# Reading an antibody interface on a Rothia DUF6457 protein

A valine sits on the face of a helix in the DUF6457 domain-containing protein from Rothia, forming a small hydrophobic patch with nearby alanines amid charged side chains. This patch is the centre of the site that an antibody Fv is modelled to cover.

Target sequence: MSKDSNELVEARLFLTTVAQHLDLDPKTVQDAMPFLLGMTKNVAHKAIRPAAPLTAFLVGLATAQASDSKTSIDVEVVRAQIVKAEAAIEEWISEQN

Starting design: VH: QVQLQESGPGLVKPSETLSLTCTVSGFSVSTSLLHWVRQAPGKGLEWLGVIYGRRYEYYNTPFTSRLTISVDTSKNQFSLKLSSVTAADTAVYYCARTFRGALAHWGQGTLVTVSS VL: EIVLTQSPDFQSVTPKEKVTITCRASQSVNSNLHWYQQKPDQSPKLLIKHASTLQSGIPSRFSGSGSGTDFTLTINSLEAEDAATYYCQQDNSYPLTFGQGTKLEIK

Computed backbone of the complex, before any changes:
Amino acid sequence: MSKDSNELVEARLFLTTVAQHLDLDPKTVQDAMPFLLGMTKNVAHKAIRPAAPLTAFLVGLATAQASDSKTSIDVEVVRAQIVKAEAAIEEWISEQN
Amino acid sequence: QVQLQESGPGLVKPSETLSLTCTVSGFSVSTSLLHWVRQAPGKGLEWLGVIYGRRYEYYNTPFTSRLTISVDTSKNQFSLKLSSVTAADTAVYYCARTFRGALAHWGQGTLVTVSS
Amino acid sequence: EIVLTQSPDFQSVTPKEKVTITCRASQSVNSNLHWYQQKPDQSPKLLIKHASTLQSGIPSRFSGSGSGTDFTLTINSLEAEDAATYYCQQDNSYPLTFGQGTKLEIK
């Protein structure tokens, strides 16, 4: 879908700028973006919408703790944190009865 | 109630494939972090790998070429296949689930012996 | 891979004494370290998660402390039912790893 593709192109450009201002390697967010977008969609729809961006923040903190390098982060480390965060959705749903 | 139960053959011949199934209840295999862990007789615990639905798996380094973990959502099961087994693969095999950040739920374990 | 080294490997202990088991990680695991108890012919049982959080149903004589690379499991007044093997385990990074175990026996 070309409309969604154009938004993603613009998002990648904006995020490159943000990463540079934060002194971070833009490759990290570029590689992780599809997985992060999938996670935030799942949190918003299955748990509660305000938690979606905040879960991404928690994933970022956990990724930094799990990484040996602060400038070059393997996307597989990010994916591991994402699935840990997504597993919490099921735990939360089952506690809601 | 949350329950995990391993099942499969207790005896496997060398060079063949070890195949185990973990049947779970009280939660869905498709939305849980699920692990295989083994313990050779008289030895410690060895983590084999993790799966999260059909979206993510990670295998411990010695097993990346021989191990496959998969889920069957319709049966609410996940499985382990370990190819080319030797006597060194003789162990009690456990399935386990991450709950609230740790391995809180475990099956009872099943002994698999690799012998001619 | 993060190696966890426990001490001691084995200890024979008199009831009511204090027992201390240590776990040293080859690199920082922050507080992502958990303790398990395993009795003969049983599955491991989670005792403590995230270094110091005691699990529901575990007696208060068990406690955990530490962060980074050095961790301690303490049993303040050992009871006969505590005879078991104890494992530390980290999930800071994949692959998950366990310590080699500490076996406690009752004198």

Every structure and binding change described here is a computed prediction, with no measurement behind it. Numbering runs sequentially along each chain instead of following an antibody scheme. Binder residues carry the label VH or VL, and unlabelled residues belong to the target.

The valine is Val83, met at the start by VH Leu33, VH Tyr52 and VH Tyr56. Glu86, Glu90, Glu91 and Glu95 form an acidic stretch that also faces VH, while VL reaches Gln65, Ala80 and Lys84. Each trial mutates the baseline, meaning the best design so far, and is compared with it.

## CDR-L3 and the acidic stretch

Q: VL Ser93, in CDR-L3, only grazes Ala66. What does VL S93Y do?

A: Computed binding goes down sharply, and the mutation is dropped. The variant cannot be placed reliably on the target, so its contacts are unknown. A tyrosine ring may need more room than the space beside Ala66 offers.

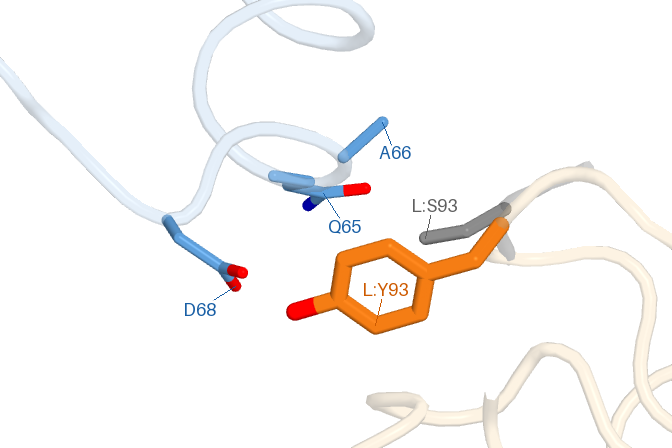
VL S93Y is overlaid on the baseline pose near Gln65, Ala66 and Asp68, with the old side chain gray, the new one orange and target residues blue. Each close-up shows one of several predicted models, with close polar atoms joined by dashes; the description keeps to bonds found in a majority of the models.

Q: VH Ser28, in CDR-H1, brushes Glu90, and VL Asp91, in CDR-L3, makes a backbone hydrogen bond to Lys84. How does VH S28T with VL D91N fare?

A: The pair is expected to give a much weaker binder, with no dependable pose, and is discarded. Removing a negative charge near Lys84 could be costly, but the added methyl group of VH Thr28 cannot be ruled out.

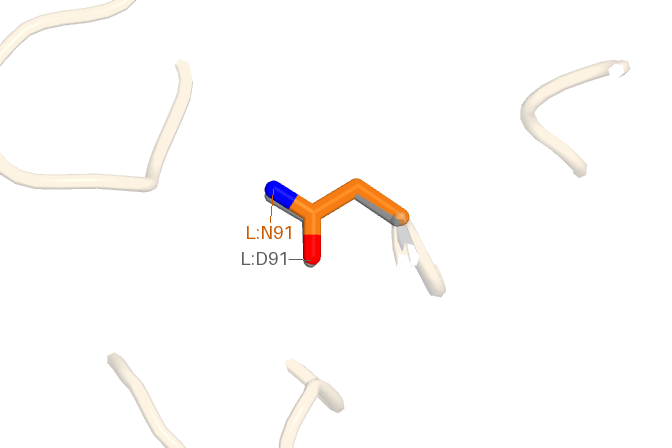
VL D91N is overlaid on the baseline pose, with no target residue close enough to draw.

Q: VH Thr31, in CDR-H1, rests against Glu90 and hydrogen-bonds to it. VH Arg55, in CDR-H2, makes a salt bridge with Glu86 and a backbone hydrogen bond to Arg79. What follows from VH T31R with VH R55H?

A: Computed binding is about the same, so the baseline stays. VH Arg31 lies against Glu90 and forms a salt bridge with it, while VH His55 keeps the backbone bond but loses the bridge to Glu86. VH Arg100 also gains a salt bridge with Glu91. Gains and losses along the acidic stretch may roughly cancel.

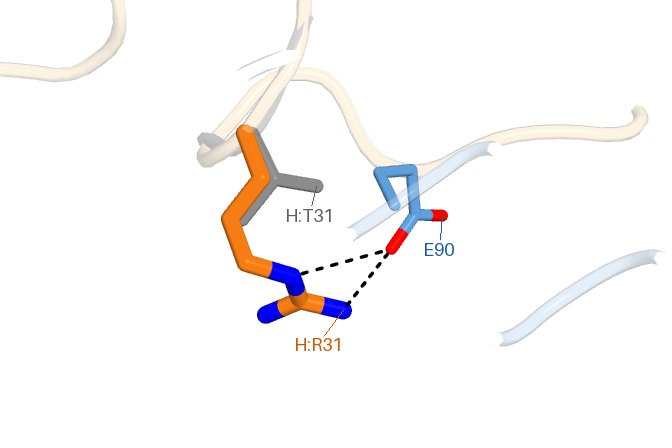
VH T31R is shown with Glu90.

Q: VH Ser30, in CDR-H1, has no lasting contact with the target. What happens with VH S30D?

A: Computed binding goes far down, and serine stays. No trustworthy pose emerges. Repulsion from the acidic target is conceivable, but the contacts do not explain the loss.

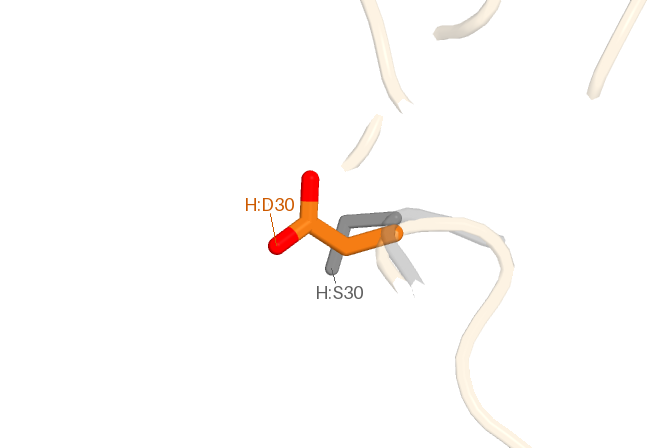
VH S30D is overlaid on the baseline pose, with no target residue near enough to show.

Q: VH Phe99, in CDR-H3, lies against Glu91. What is the effect of VH F99V?

A: A much weaker binder is expected, its placement is uncertain, and the mutation is set aside. Valine is still hydrophobic, but it probably lacks the reach and flat surface with which a ring can cover the carbon stem of a glutamate.

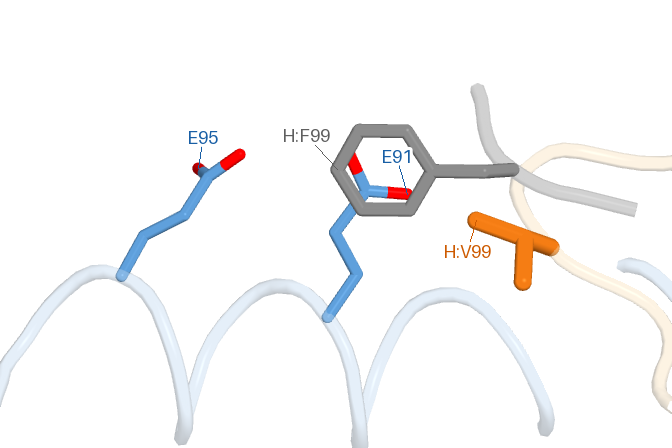
VH F99V is shown with Glu91 and Glu95.

## The central helix and its charged flanks

Q: VH Tyr52, in CDR-H2, covers Val83, Glu86 and Ala87, while VL Asn92, in CDR-L3, skims Gln65 and Ala66. What comes of VH Y52R with VL N92H?

A: Computed binding goes down steeply, no reliable complex is predicted, and neither mutation is kept. Arginine might seem a match for Glu86, but it would probably cover Val83 and Ala87 less well than a ring. This trial cannot divide the loss between the two mutations.

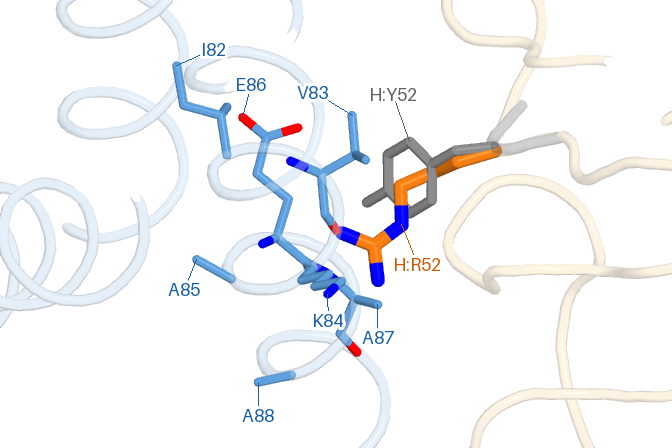
VH Y52R is overlaid on the baseline pose beside the segment from Ile82 to Ala88.

Q: VH Arg54, in CDR-H2, makes no regular target contact, and VL Asp91 has its backbone bond to Lys84. How does VH R54K with VL D91S compare?

A: This variant is expected to be a far weaker binder, lacks a settled pose and is dropped. Both trials that neutralise VL Asp91 fare badly, which suggests that its charge helps near Lys84. Each includes a second mutation, however, so the inference is tentative.

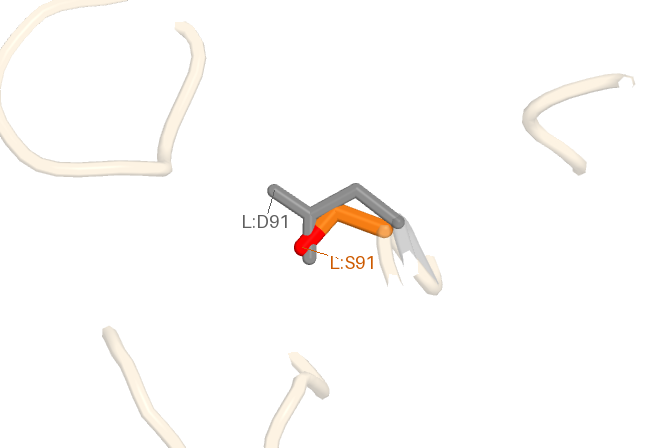
VL D91S is overlaid on the baseline pose, with no target residue in drawing range.

Q: VH Arg55 pairs with Glu86 and makes a backbone bond to Arg79. What does VH R55Y do on its own?

A: Computed binding goes down a long way, leaving no credible pose, and arginine stays. Tyrosine cannot form the salt bridge. Histidine also lost that bridge without a net penalty, so either the accompanying VH T31R compensated or the larger tyrosine ring adds a problem of fit.

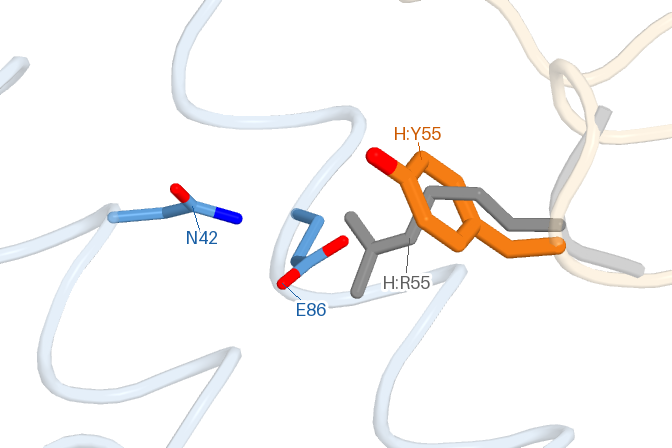
VH R55Y is overlaid on the baseline pose with Asn42 and Glu86.

Q: VH Arg100, in CDR-H3, forms a salt bridge with Glu95 and a backbone hydrogen bond to Glu91. What is the result of VH R100H?

A: The prediction is a much weaker binder with unresolved contacts, and the baseline stands. Histidine is shorter than arginine and mostly uncharged at neutral pH, so it probably cannot maintain the pairing with Glu95.

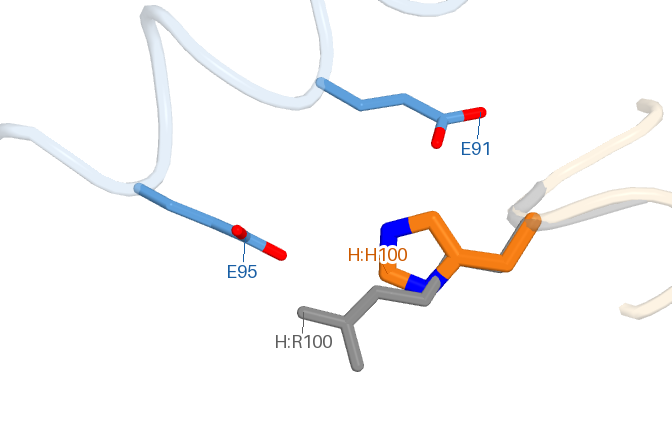
VH R100H is overlaid on the baseline pose with Glu91 and Glu95.

Q: VH Leu33, in CDR-H1, nestles against Val83, Lys84 and Ala87, and VL Asn92 lightly touches Gln65 and Ala66. What about VH L33E with VL N92Y?

A: Computed binding goes down heavily, no clear pose is found, and both mutations are discarded. Burying a carboxylate against valine and alanine likely costs more than any attraction to Lys84 repays. The bulk of VL Tyr92 may also contribute.

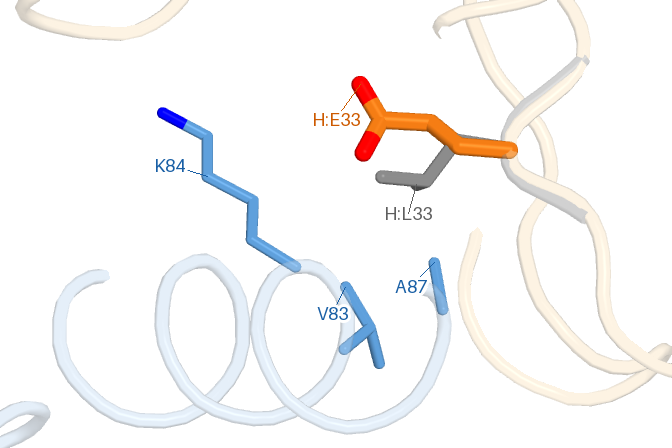
VH L33E is overlaid on the baseline pose with Val83, Lys84 and Ala87.

## The VL loops at Ala80 and Gln65

Q: VL Tyr94, in CDR-L3, leans on Ala80. How does VL Y94N turn out?

A: Computed binding goes up, and this variant becomes the baseline. VL Asn94 hardly reaches Ala80, but VL Asn30 gains a hydrogen bond to the backbone of Gln65. The smaller side chain may let VL settle more comfortably against the target, outweighing the lost packing.

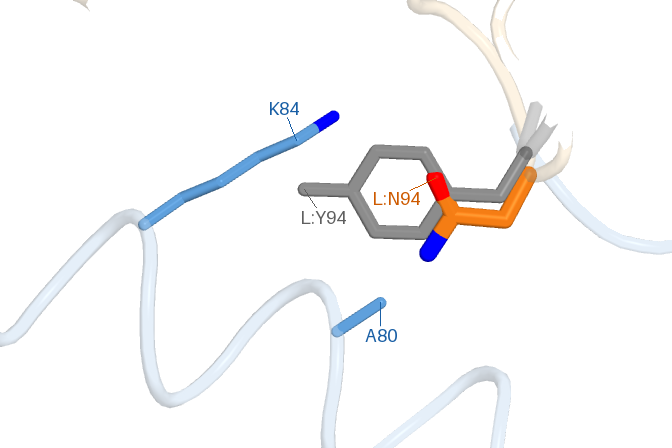
VL Y94N is shown with Ala80 and Lys84.

Q: In this baseline, VL Asn92 hydrogen-bonds to the backbone of Gln65. What does VL N92H do alone?

A: The variant is expected to be a weaker binder and is not kept. VL His92 retains the bond and adds packing against Gln65. Meanwhile, VL Asn30 loses its own packing there and trades its bond to the Gln65 backbone for one to the side chain. The two binder positions may be competing for the same glutamine.

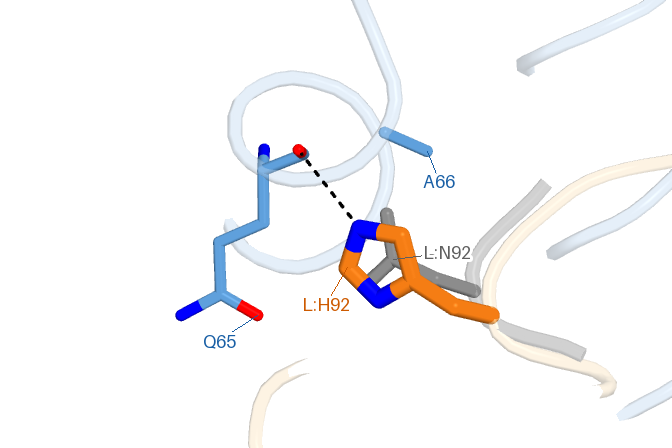
VL N92H is shown with Gln65 and Ala66.

Q: VL Asn30, in CDR-L1, sits against Gln65 and hydrogen-bonds to its backbone. What follows from VL N30Y?

A: A stronger binder is expected, and the mutation joins VL Y94N in the baseline. VL Tyr30 gives up the hydrogen bond but still presses against Gln65. A broad ring laid over glutamine may be worth more than a polar bond that water can replace.

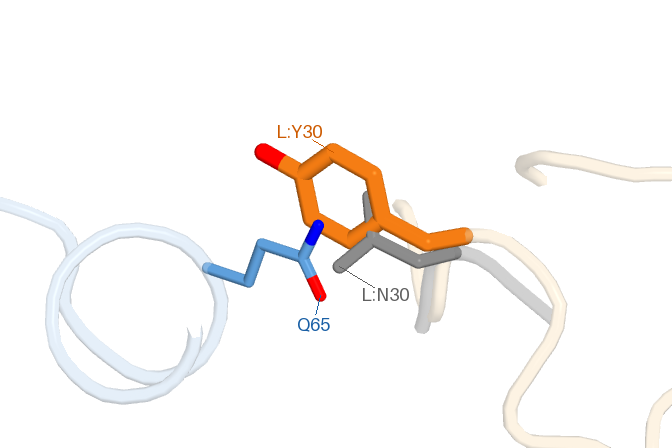
VL N30Y is shown with Gln65.

## Around the rim and back to Val83

Q: VH Ser30 still has no persistent target contact. What does VH S30D do in the present baseline?

A: Computed binding is essentially unchanged, and the mutation is not adopted. VH Asp30 stays clear of the target, though VH Tyr52 gains a hydrogen bond to the backbone of Glu86. The same mutation was very costly in the starting design, so the VL mutations may have made the interface more tolerant.

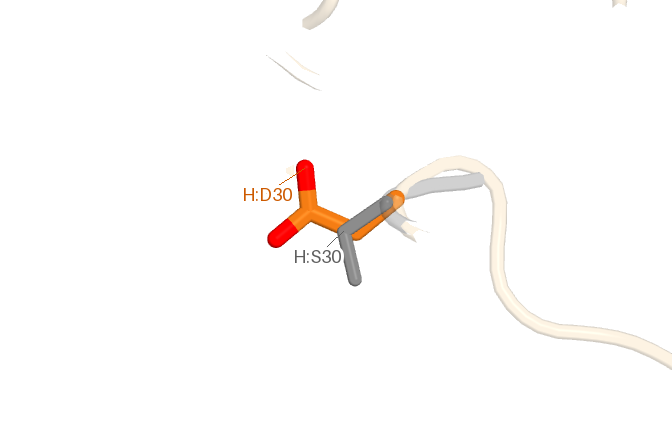
VH S30D is shown with no target residue close enough to draw.

Q: Neither VH Ser30 nor VH Arg54 consistently touches the target. What happens when VH S30D is paired with VH R54E?

A: Computed binding goes up, and both mutations enter the baseline. Neither new side chain makes a lasting target contact. Since VH S30D alone made little difference, the gain points to VH R54E, at least in the presence of VH Asp30. The contacts do not explain it, although an effect on loop shape or the binder's own charge balance is possible.

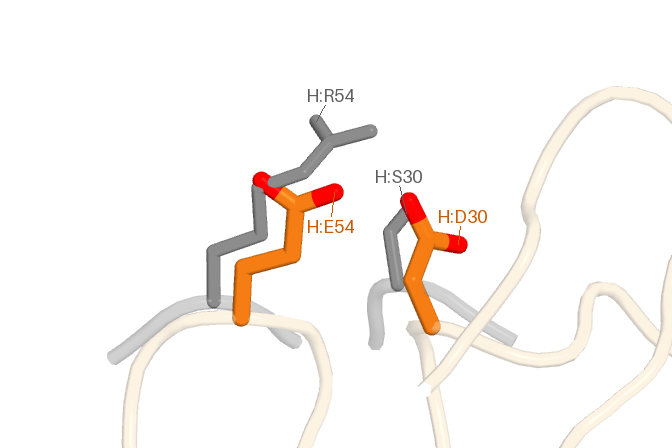
VH S30D and VH R54E are shown with no target residue in drawing range.

Q: VL Asn32, in CDR-L1, makes only glancing contact with Gln65. What is the effect of VL N32F?

A: Computed binding goes down, so asparagine stays. VL Phe32 also does no more than graze Gln65. The mutation probably sacrifices a polar group without finding a surface for the ring to cover.

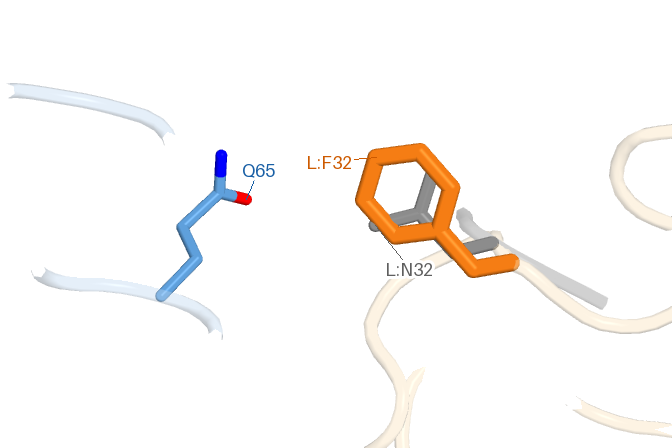
VL N32F is shown with Gln65.

Q: VH Thr31 rests on Glu90, and VH Tyr56, in CDR-H2, spans Arg79, Ala80 and Val83. How does VH T31S with VH Y56R fare?

A: It is expected to be a far weaker binder, cannot be positioned with confidence and is dropped. Arginine would take a ring off the hydrophobic patch and put positive charge beside Arg79, a plausible cause. The methyl group lost from VH Thr31 could matter as well.

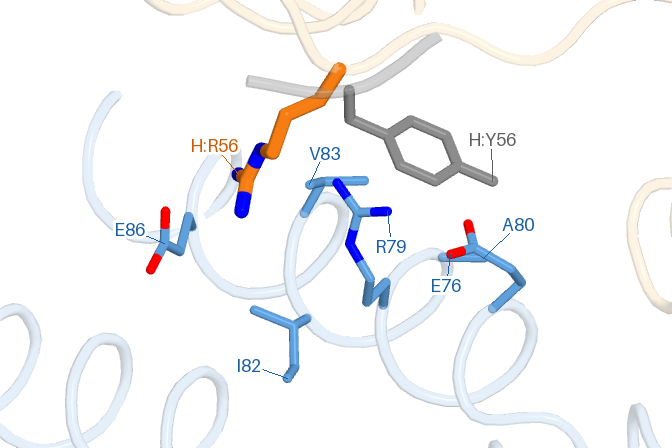
VH Y56R is overlaid on the baseline pose near Glu76, Arg79, Ala80, Ile82, Val83 and Glu86.

## The whole interface

The best design carries VH S30D, VH R54E, VL N30Y and VL Y94N. It is expected to be a much stronger binder than the starting design, and its interface is predicted with confidence.

Final design: VH: QVQLQESGPGLVKPSETLSLTCTVSGFSVDTSLLHWVRQAPGKGLEWLGVIYGERYEYYNTPFTSRLTISVDTSKNQFSLKLSSVTAADTAVYYCARTFRGALAHWGQGTLVTVSS VL: EIVLTQSPDFQSVTPKEKVTITCRASQSVYSNLHWYQQKPDQSPKLLIKHASTLQSGIPSRFSGSGSGTDFTLTINSLEAEDAATYYCQQDNSNPLTFGQGTKLEIK

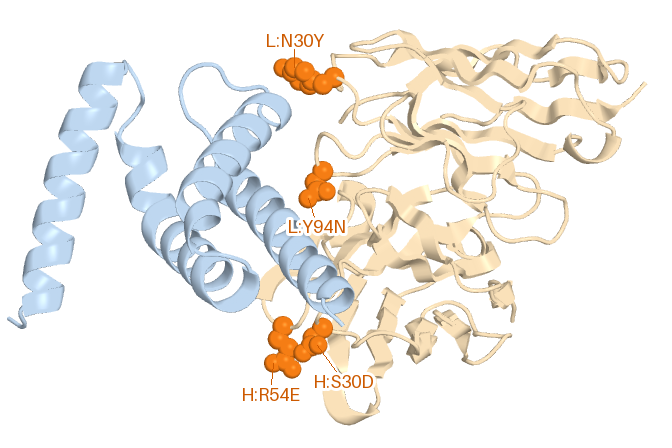
The final complex has the target in pale blue and the binder in pale orange, with side chains that differ from the start as orange spheres.

At the centre, the predictions favor hydrophobic and aromatic cover for Val83, supplied by VH Leu33, VH Tyr52 and VH Tyr56. Every variant with a charge at one of these positions has far lower computed binding, although each also carries another mutation.

Along the acidic stretch, they favor long, positive side chains, with VH Arg55 reaching Glu86 and VH Arg100 reaching Glu95. The ring of VH Phe99 is preferred over valine against Glu91, and VH Thr31 provides packing at Glu90. On less direct evidence, VL Asp91 is best kept acidic near Lys84.

On the VL side, the predictions favor tyrosine at VL position 30 against Gln65 and the smaller asparagine at VL position 94. Compact polar residues suit the neighbouring positions, where VL Asn92 and VL Ser93 hydrogen-bond to the backbones of Gln65 and Ala66, respectively. Rings are best avoided at VL positions 32, 92 and 93. Away from direct contact, VH Asp30 with VH Glu54 is favored, but only in a design that already has both VL mutations has that pair been assessed.